# Designing a minibinder against an IS200-like transposase

The target is the Transposase IS200 like protein from unclassified Planctomycetota.

Target sequence: MKKIIGYMLTWTAYGSWLQGDRRKYVKDGQILDPNPSLENHNKECLQYPAVSLNLVQRELINKAIHEEAAELKQAIHALAVRTNHVHLVVDCNFISVASAVSHYKNAARLKLQENGFIGKLWTKGYSVRYCFNDTQLNNVIKYVNNHNAEHSSENPQLHVGG

Starting binder sequence: METEKFKNLKEAKELVQFIIAEHSDVKSLKFSKSGDDYIFSGYDKDGNKILTIIVEKDEDKDYVVIVDIYNDDLD

Predicted starting complex, target first:
């Protein structure tokens, strides 16, 4: 069996689903939107309000995940926290993937509760993309870093001043 | 023919079994093939699909593994 050297984890904010497109890695480093028909039906069945993460919440989640990774002794290679989903690339360590996801989801939830969040934060489930060599790992790191670059409009340093 | 092809499939099945070992609620596993992708669907005792494992070959004859978990213990 090939050795796993790292993986990319993906999960969604409550009320968002990527199941229609999560079976395949998105071409050209872009994540596909959730299936609109499935998403509309599921929203009608929600027990709690759907979650869209604001900038402060995304920054708090980013911090919580970094702090939790340090506690788990798991190196983060890339992290993107978006309005409705999270991508996290980490190295493989001694804990199971399921346990790692549980720890990261819980750390984020507790951090947002300290900031006044009420309700359900995460949709059940997650996706894992396993990496068996440096090329595959670098590809997912690049994919996640391109997600961060897509938010360049939130950086006022892009304004012309010189 | 059979040695190279079946070796790659055997390795994929071994990797799937390793992944499944972390998910004791999977009681049955169904295999299918979609183009170049091998797809394994895991079901619980009630017949609910609780995970999907996709094994793709890349251009360098390596494989990429994607696992979707539909239900975890987080609220």
């Amino acid at each position: 069996m090939k050795k796993i050297i790292g993986y990319m984890l993906t999960w969604t904010a409550y009320g968002s689903w990527l199941q229609g497109d999560r079976r395949k890695y998105v071409k050209d480093g872009q994540i596909l939107d959730p299936n609109p028909s499935l998403e509309n039906h599921n929203k009608e069945c929600l027990q709690y309000p759907a979650v869209s993460l604001n900038l402060v919440q995304r920054e708090l989640i980013n911090k919580a995940i970094h702090e939790e990774a340090a506690e788990l002794k798991q190196a983060i290679h890339a992290l993107a926290v978006r309005t409705n989903h999270v991508h996290l690339v980490v190295d493989c360590n001694f804990i199971s993937v399921a346990s790692a996801v549980s720890h990261y989801k819980n750390a984020a939830r507790l951090k947002l509760q300290e900031n006044g969040f009420i309700g359900k934060l995460w949709t059940k489930g997650y996706s894992v993309r396993y990496c068996f060599n440096d090329t595959q790992l670098n590809n997912v790191i690049k994919y996640v870093n391109n997600h961060n670059a897509e938010h360049s409009s939130e950086n006022p340093q892009l304004h012309v001043g010189g | 023919m059979e040695t190279e092809k079946f070796k790659n499939l055997k390795e994929a099945k071994e990797l799937v079994q390793f992944i499944i070992a972390e998910h004791s609620d999977v009681k049955s596993l169904k295999f299918s093939k979609s183009g170049d992708d091998y797809i394994f669907s895991g079901y619980d005792k009630d017949g609910n699909k609780i995970l999907t494992i996709i094994v793709e070959k890349d251009e360098d004859k390596d494989y990429v593994v994607i696992v979707d978990i539909y239900n975890d213990d987080l609220d």

All structures and binding changes here are computed rather than measured, reflecting how a prediction judges each variant's interface.

## The pairing strand and its neighbour

The first mutant, p.Val67Asn, alters the binder's fourth strand and is predicted to impair binding severely relative to the starting design, our initial reference. Val67 pairs its backbone with target Val128 and rests its side chain on target Tyr130. With asparagine there, the binder can no longer be placed reliably. A polar amide with little taste for strand geometry is probably a poor substitute for a branched hydrocarbon against that ring, and valine stays.

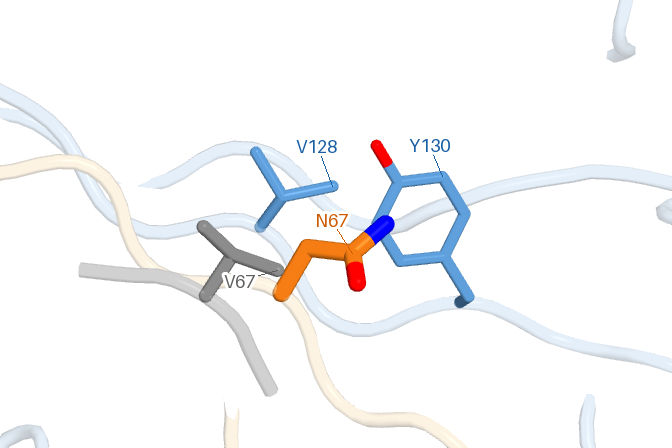
The p.Val67Asn site, overlaid on the earlier pose, with the old side chain gray, the new one orange, and target Val128 and Tyr130 blue. Dashes in these pictures mark polar contacts in a single prediction; the discussion ignores those that don't recur across predictions.

In the third strand, p.Ile54Glu is predicted to leave binding about the same. Isoleucine lies against target Arg23, whereas glutamate only grazes target Arg22 and Arg23, and binder Val64 loses its contact with target Arg129. Opposite charges come close without forming a steady salt bridge, and the replacement is not kept.

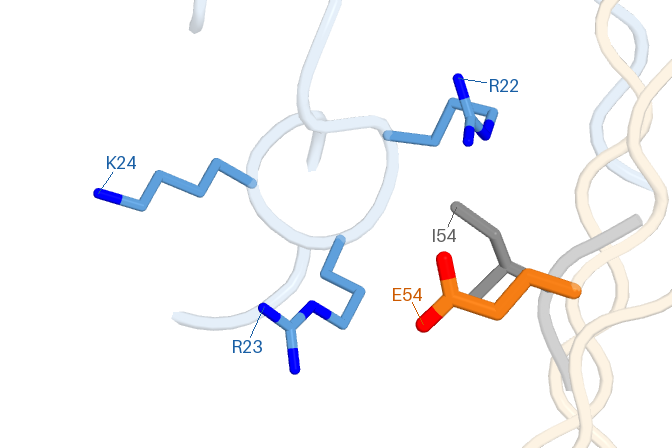
The p.Ile54Glu site with target Arg22, Arg23 and Lys24.

Back on the fourth strand, p.Tyr63Phe is predicted to improve binding. Without its hydroxyl, the residue keeps a backbone hydrogen bond to target Gln136 but stops packing against target Lys2 and Phe132, while binder Phe18 picks up target Ile4. This exchange of contacts does not obviously explain the gain. The mutant becomes the reference.

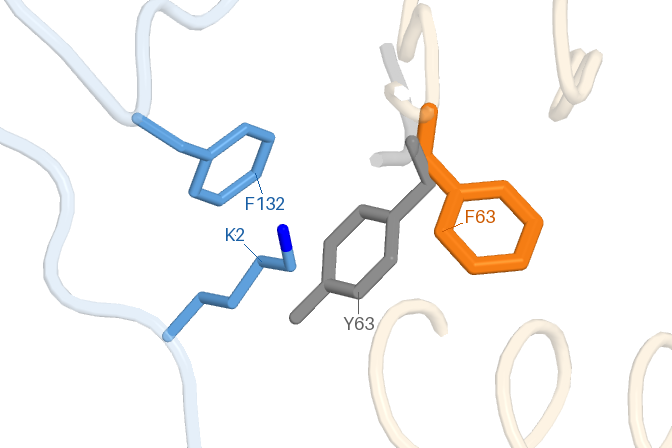
The p.Tyr63Phe site with target Lys2 and Phe132.

## The end of the strand and the tail

Combining p.Glu22Asp in the first helix, p.Ile69Thr at the end of the fourth strand and p.Tyr70Arg just beyond it is predicted to diminish binding sharply. Asp22 loses the glutamate's glancing contacts. Thr69 keeps the backbone pairing with target Tyr126, and Arg70, unlike the loosely engaged tyrosine, bonds to that backbone too. However, the binder shifts, and its Asp68 lets go of target Arg22 and Ser127. The new hydrogen bonds apparently fail to compensate, though no single replacement can be blamed. All three are dropped.

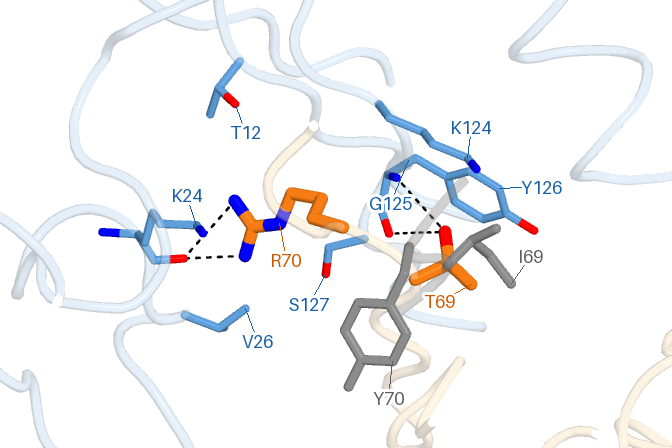
The p.Ile69Thr and p.Tyr70Arg sites with target residues including Lys124, Gly125, Tyr126 and Ser127.

In the tail, the binder's C-terminal loop, p.Asp72Thr is predicted to impair binding greatly. Asp72 forms a salt bridge with target Lys105, hydrogen-bonds to the backbone of target Gly125 and leans on target Tyr126. Uncharged threonine sustains none of this, the pose moves, and binder Asp68 parts from target Arg22. The carboxylate seems to pin the tail down, and it is retained.

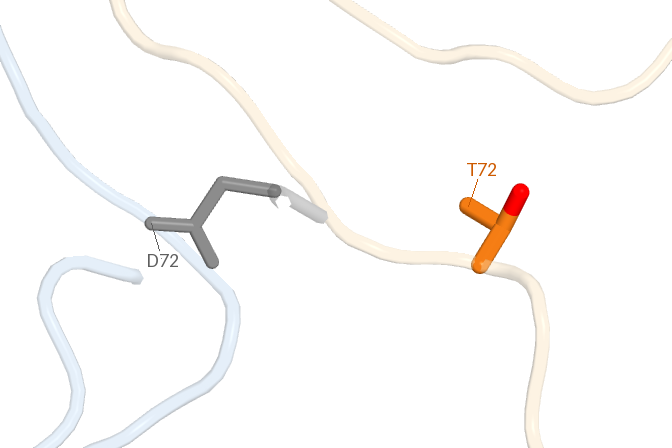
The p.Asp72Thr site, with the earlier binder superimposed on the new pose.

## The middle of the strand

With p.Ile66Leu, predicted binding is essentially unchanged. Isoleucine at this fourth-strand position touches target Val26 and Arg129; leucine keeps the former and trades the latter for target Arg22 and Tyr25. One hydrocarbon shape appears to serve as well as the other, so the reference stands.

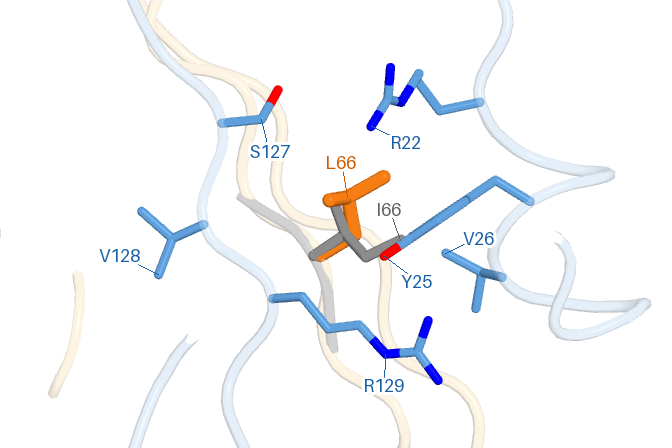
The p.Ile66Leu site with target residues including Arg22, Tyr25, Val26 and Arg129.

The next mutant joins p.Glu56Asp in the third strand to p.Val65Glu and p.Ile66Arg in the fourth, and is predicted to diminish binding drastically. Val65 pairs with the backbone of target Tyr130 and nestles against that ring and target Phe132; glutamate gives up both roles. Arg66 contacts target Ser127 in place of Val26 and Arg129, Asp56 has no steady partner, and the binder moves. A charge against the aromatic patch is a plausible culprit, as is an arginine near target Arg129, but this discarded mutant cannot separate them.

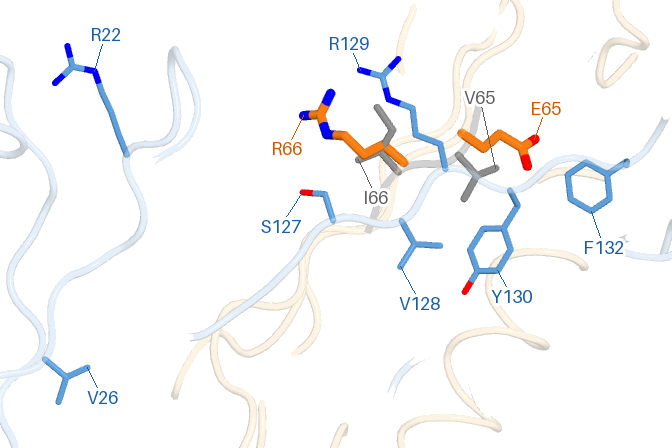
The p.Val65Glu and p.Ile66Arg sites with target residues including Ser127, Arg129, Tyr130 and Phe132.

Together, p.Leu15Phe in the first helix, p.Ile39Glu in the second strand and p.Ile66Trp make no appreciable difference to predicted binding. Phe15 keeps leucine's contact with target Phe132 and adds target Met1, Ile4 and Tyr130. Trp66 spreads over target Arg22, Arg23 and Arg129, while position 39 stays off the interface. The broader packing brings no net benefit, although opposing effects could be cancelling, and none of these replacements is kept.

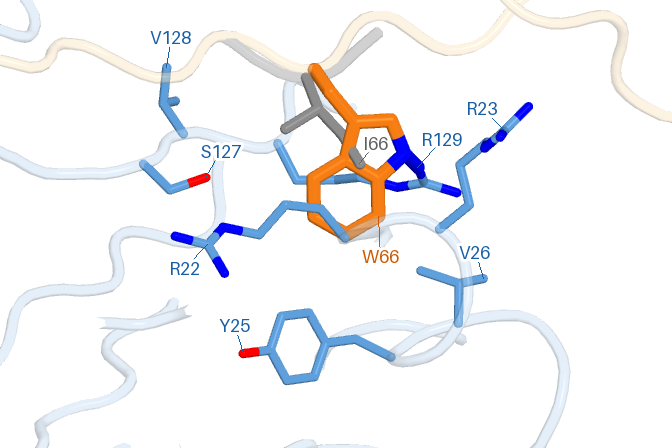
The p.Ile66Trp site with target residues including Arg22, Arg23 and Arg129.

## The tail and the flanks of the interface

Returning to the tail, p.Asp72Ser is predicted to impair binding heavily. Serine still touches target Tyr126, but the bridge to target Lys105 and the bond to target Gly125 disappear, and binder Leu74 also loses that lysine. Two different hydroxyl side chains have now failed here, suggesting that the site needs aspartate's charge and hydrogen-bonding geometry. Asp72 stays.

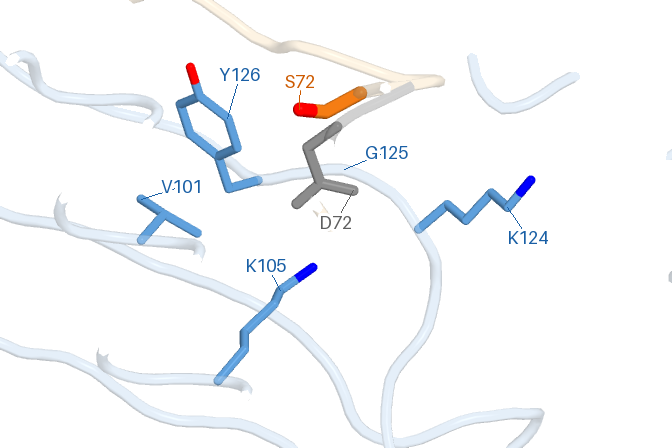
The p.Asp72Ser site with target residues including Lys105, Gly125 and Tyr126.

A mutant carrying p.Glu22Val, p.Val67Phe and, in the tail, p.Asn71Thr is predicted to diminish binding severely. No dependable docking emerges, so there are no new contacts to read. In the reference, binder Glu22 and Asn71 only skim the target, whereas Val67 sits centrally in the strand pairing. Crowding by the phenyl ring is therefore a reasonable suspicion, though unproven. The reference is unchanged.

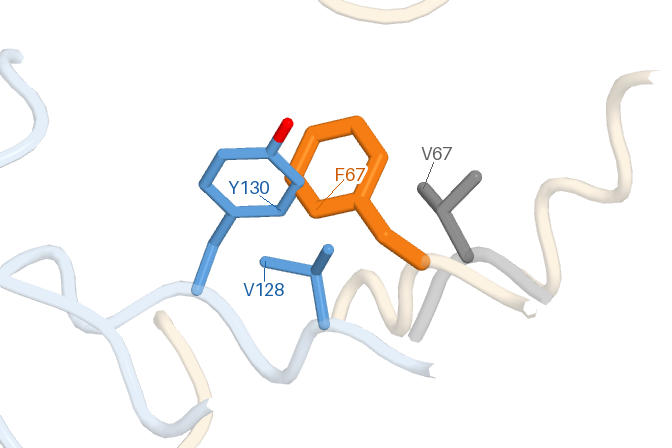
The p.Val67Phe site, overlaid on the earlier pose, with target Val128 and Tyr130.

Changing three acidic residues through p.Glu56Met, p.Asp62Leu and p.Asp75Glu is predicted to impair binding. Met56 settles against target Arg23 and Val26, where glutamate made only light contact. Position 62, early in the fourth strand, still just brushes target Asn133 and Gln136, as terminal position 75 does target Arg109. These contacts leave the decline unexplained; losing negative charge near a basic surface may contribute. The mutant is set aside.

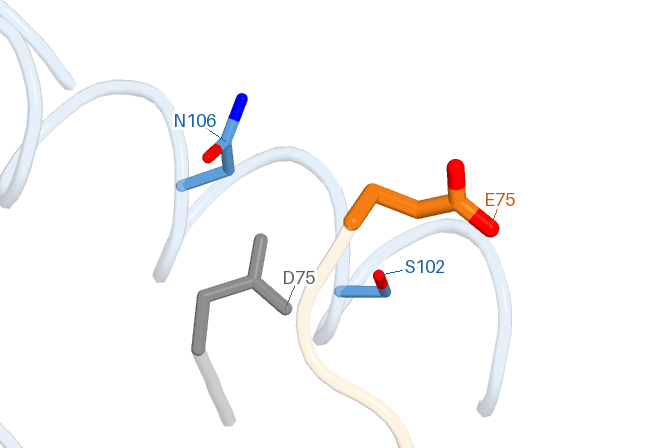
The p.Asp75Glu site with target Ser102 and Asn106, the earlier binder superimposed on the new pose.

On the fourth strand, p.Asp68Ser is predicted neither to boost nor to diminish binding. Aspartate's salt bridge with target Arg22 and hydrogen bond to target Ser127 give way to faint contacts, while binder Leu74 and Asp75 reach target Lys124 and Asn106, respectively. Either this bridge matters little or the tail makes up for it. The reference keeps aspartate.

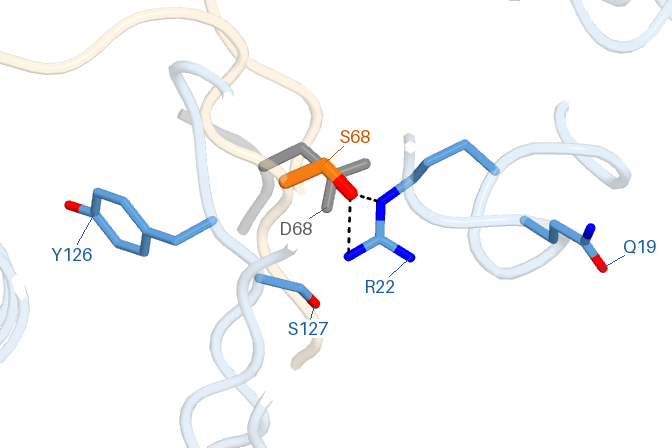
The p.Asp68Ser site with target Gln19, Arg22, Tyr126 and Ser127.

Introducing p.Ile19Trp in the first helix alongside p.Ile69His and p.Asp72Tyr is predicted to impair binding profoundly. The original residues engage target Tyr130, Tyr126 and Lys105, respectively, but the mutant has no trustworthy placement and is discarded. Losing Asp72 could be enough, judging from its single replacements, so we learn little about the tryptophan or histidine.

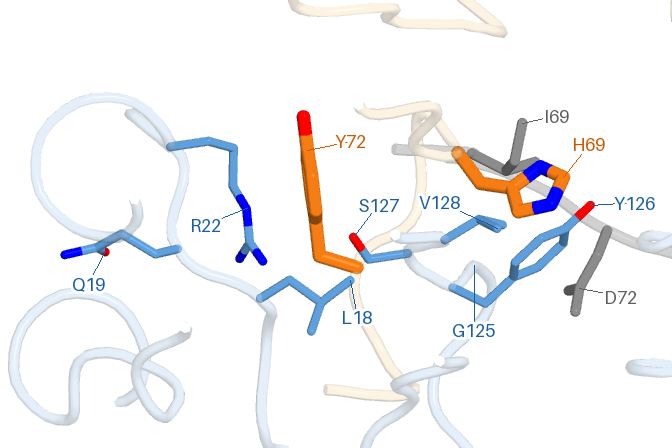
The p.Ile69His and p.Asp72Tyr sites, overlaid on the earlier pose, with target residues including Gly125, Tyr126 and Ser127.

## The strand's polar face

The replacement p.Ile66Asp is predicted to boost binding. Where isoleucine lay against target Val26 and Arg129, aspartate stays against the arginine and adds a salt bridge to it. The pose adjusts, and binder Asp68 stops packing against target Arg22. Charge pairing is the likely benefit, consistent with the leucine and tryptophan mutants gaining nothing and the arginine-containing mutant faring badly. This design, with Phe63 and Asp66, is now the reference.

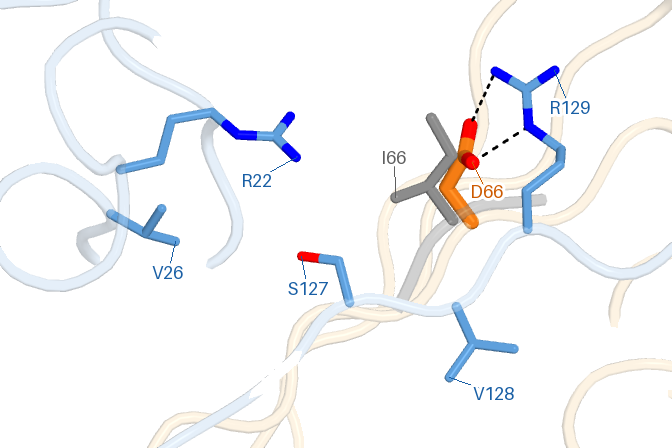
The p.Ile66Asp site with target residues including Arg22, Val26 and Arg129.

Two residues along, p.Asp68Lys leaves predicted binding much as it was. The hydrogen bond to target Ser127 goes, and lysine makes only passing contact with that region and with target Leu18, Gln19 and Asp21. Binder Leu74 again reaches target Lys124. Since both charge removal and reversal are tolerated, position 68 looks permissive. Lysine is not carried forward.

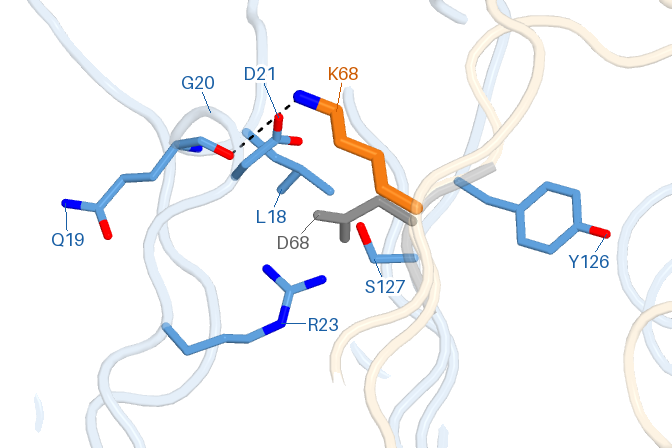
The p.Asp68Lys site with target residues including Leu18, Gln19, Asp21 and Ser127.

## The rim and the helix

Near the tip of the tail, p.Leu74Val has little predicted effect on binding. Although the pose shifts, valine meets target Ser102 and Lys105 just as leucine does. The shorter hydrophobic side chain seems sufficient but offers no advantage, so leucine remains.

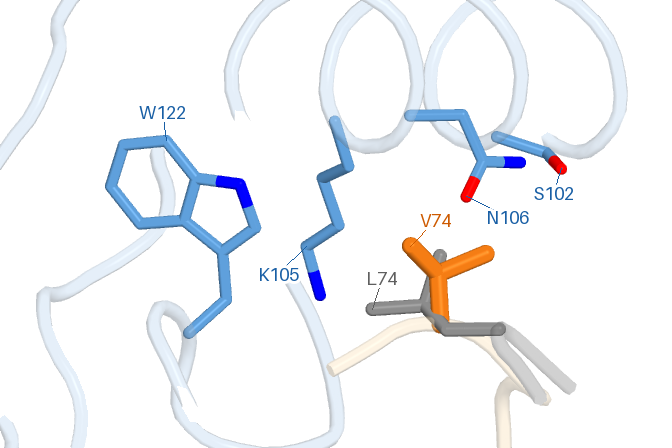
The p.Leu74Val site with target Ser102, Lys105, Asn106 and Trp122.

Taken alone, p.Glu22Asp is predicted to be roughly neutral for binding. Either acid rests against target Ser96 from the first helix, and glutamate is retained. This suggests that the earlier loss involving Asp22 came from the changes at binder positions 69 or 70, although the background has since changed.

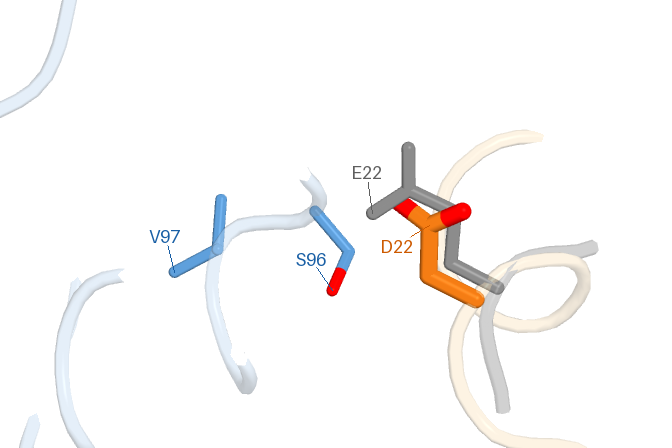
The p.Glu22Asp site with target Ser96 and Val97.

The combination of p.Ile19Val in the helix, p.His23Tyr in the following loop and p.Val64Tyr in the fourth strand is predicted to improve binding. Val19 preserves the contact with target Tyr130. Tyr23 both hydrogen-bonds to and lies against that residue, whereas histidine merely grazed target Tyr126. Tyr64 keeps valine's contact with target Arg129, extends to target Gln136 and hydrogen-bonds to target Asn139. As the binder resettles, its Glu11 and Glu56 form salt bridges with target Lys2 and Arg129, respectively, and its Phe18 exchanges target Met1 for Phe132. Both tyrosines plausibly help by offering a ring and a hydroxyl, but the credit belongs to the set, which is kept.

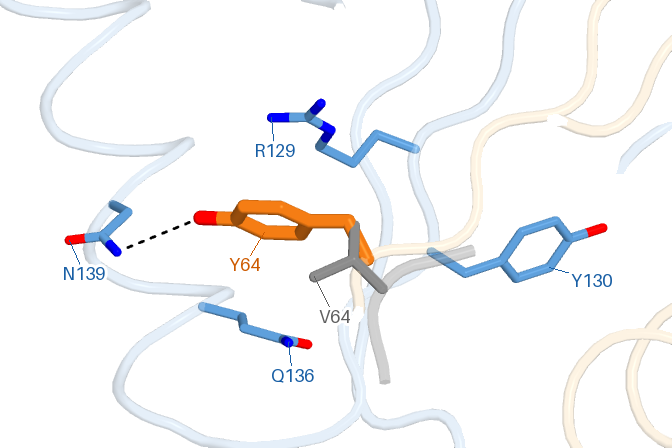
The p.Val64Tyr site with target Arg129, Tyr130, Gln136 and Asn139.

## The interface as a whole

That last mutant is the best design overall. It carries p.Ile19Val, p.His23Tyr, p.Tyr63Phe, p.Val64Tyr and p.Ile66Asp, which together are predicted to improve binding greatly over the start, with a confidently modelled interface.

Final binder sequence: METEKFKNLKEAKELVQFVIAEYSDVKSLKFSKSGDDYIFSGYDKDGNKILTIIVEKDEDKDFYVDVDIYNDDLD

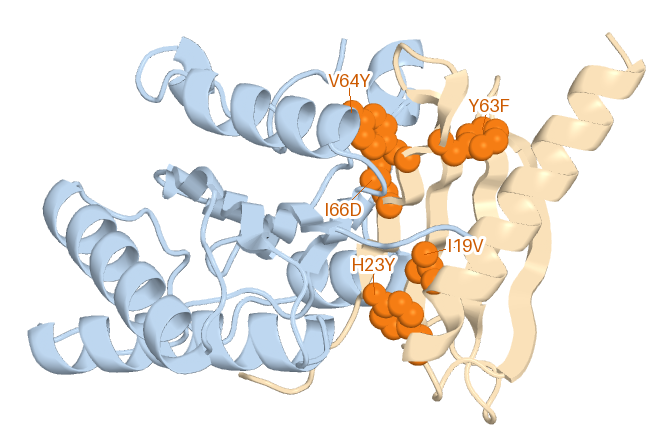
The whole final complex, with the target pale blue, the binder pale orange and the side chains that differ from the start as orange spheres.

The predictions favor a binder that pairs a strand with the target's, with binder Val65, Val67 and Ile69 bonding to the backbones of target Tyr130, Val128 and Tyr126. Branched hydrophobic side chains suit this face, and helix positions 15, 18 and 19 add nonpolar cover for target Tyr130 and Phe132. Acids are favored at two particular sites: Asp72 against target Lys105 and Gly125, and Asp66 against target Arg129. Phenylalanine is preferred to tyrosine at binder position 63, and tyrosines at 23 and 64 are favored in company with Val19. Binder positions 22, 54, 68 and 74 tolerate the single replacements tried.

The clearest things to avoid are giving up Asp72 and putting a polar residue such as asparagine in place of Val67. Less certainly, because the evidence comes from combined replacements, the predictions disfavor charge at binder position 65, a positive residue at 66, a large ring at 67 and polar residues at 69.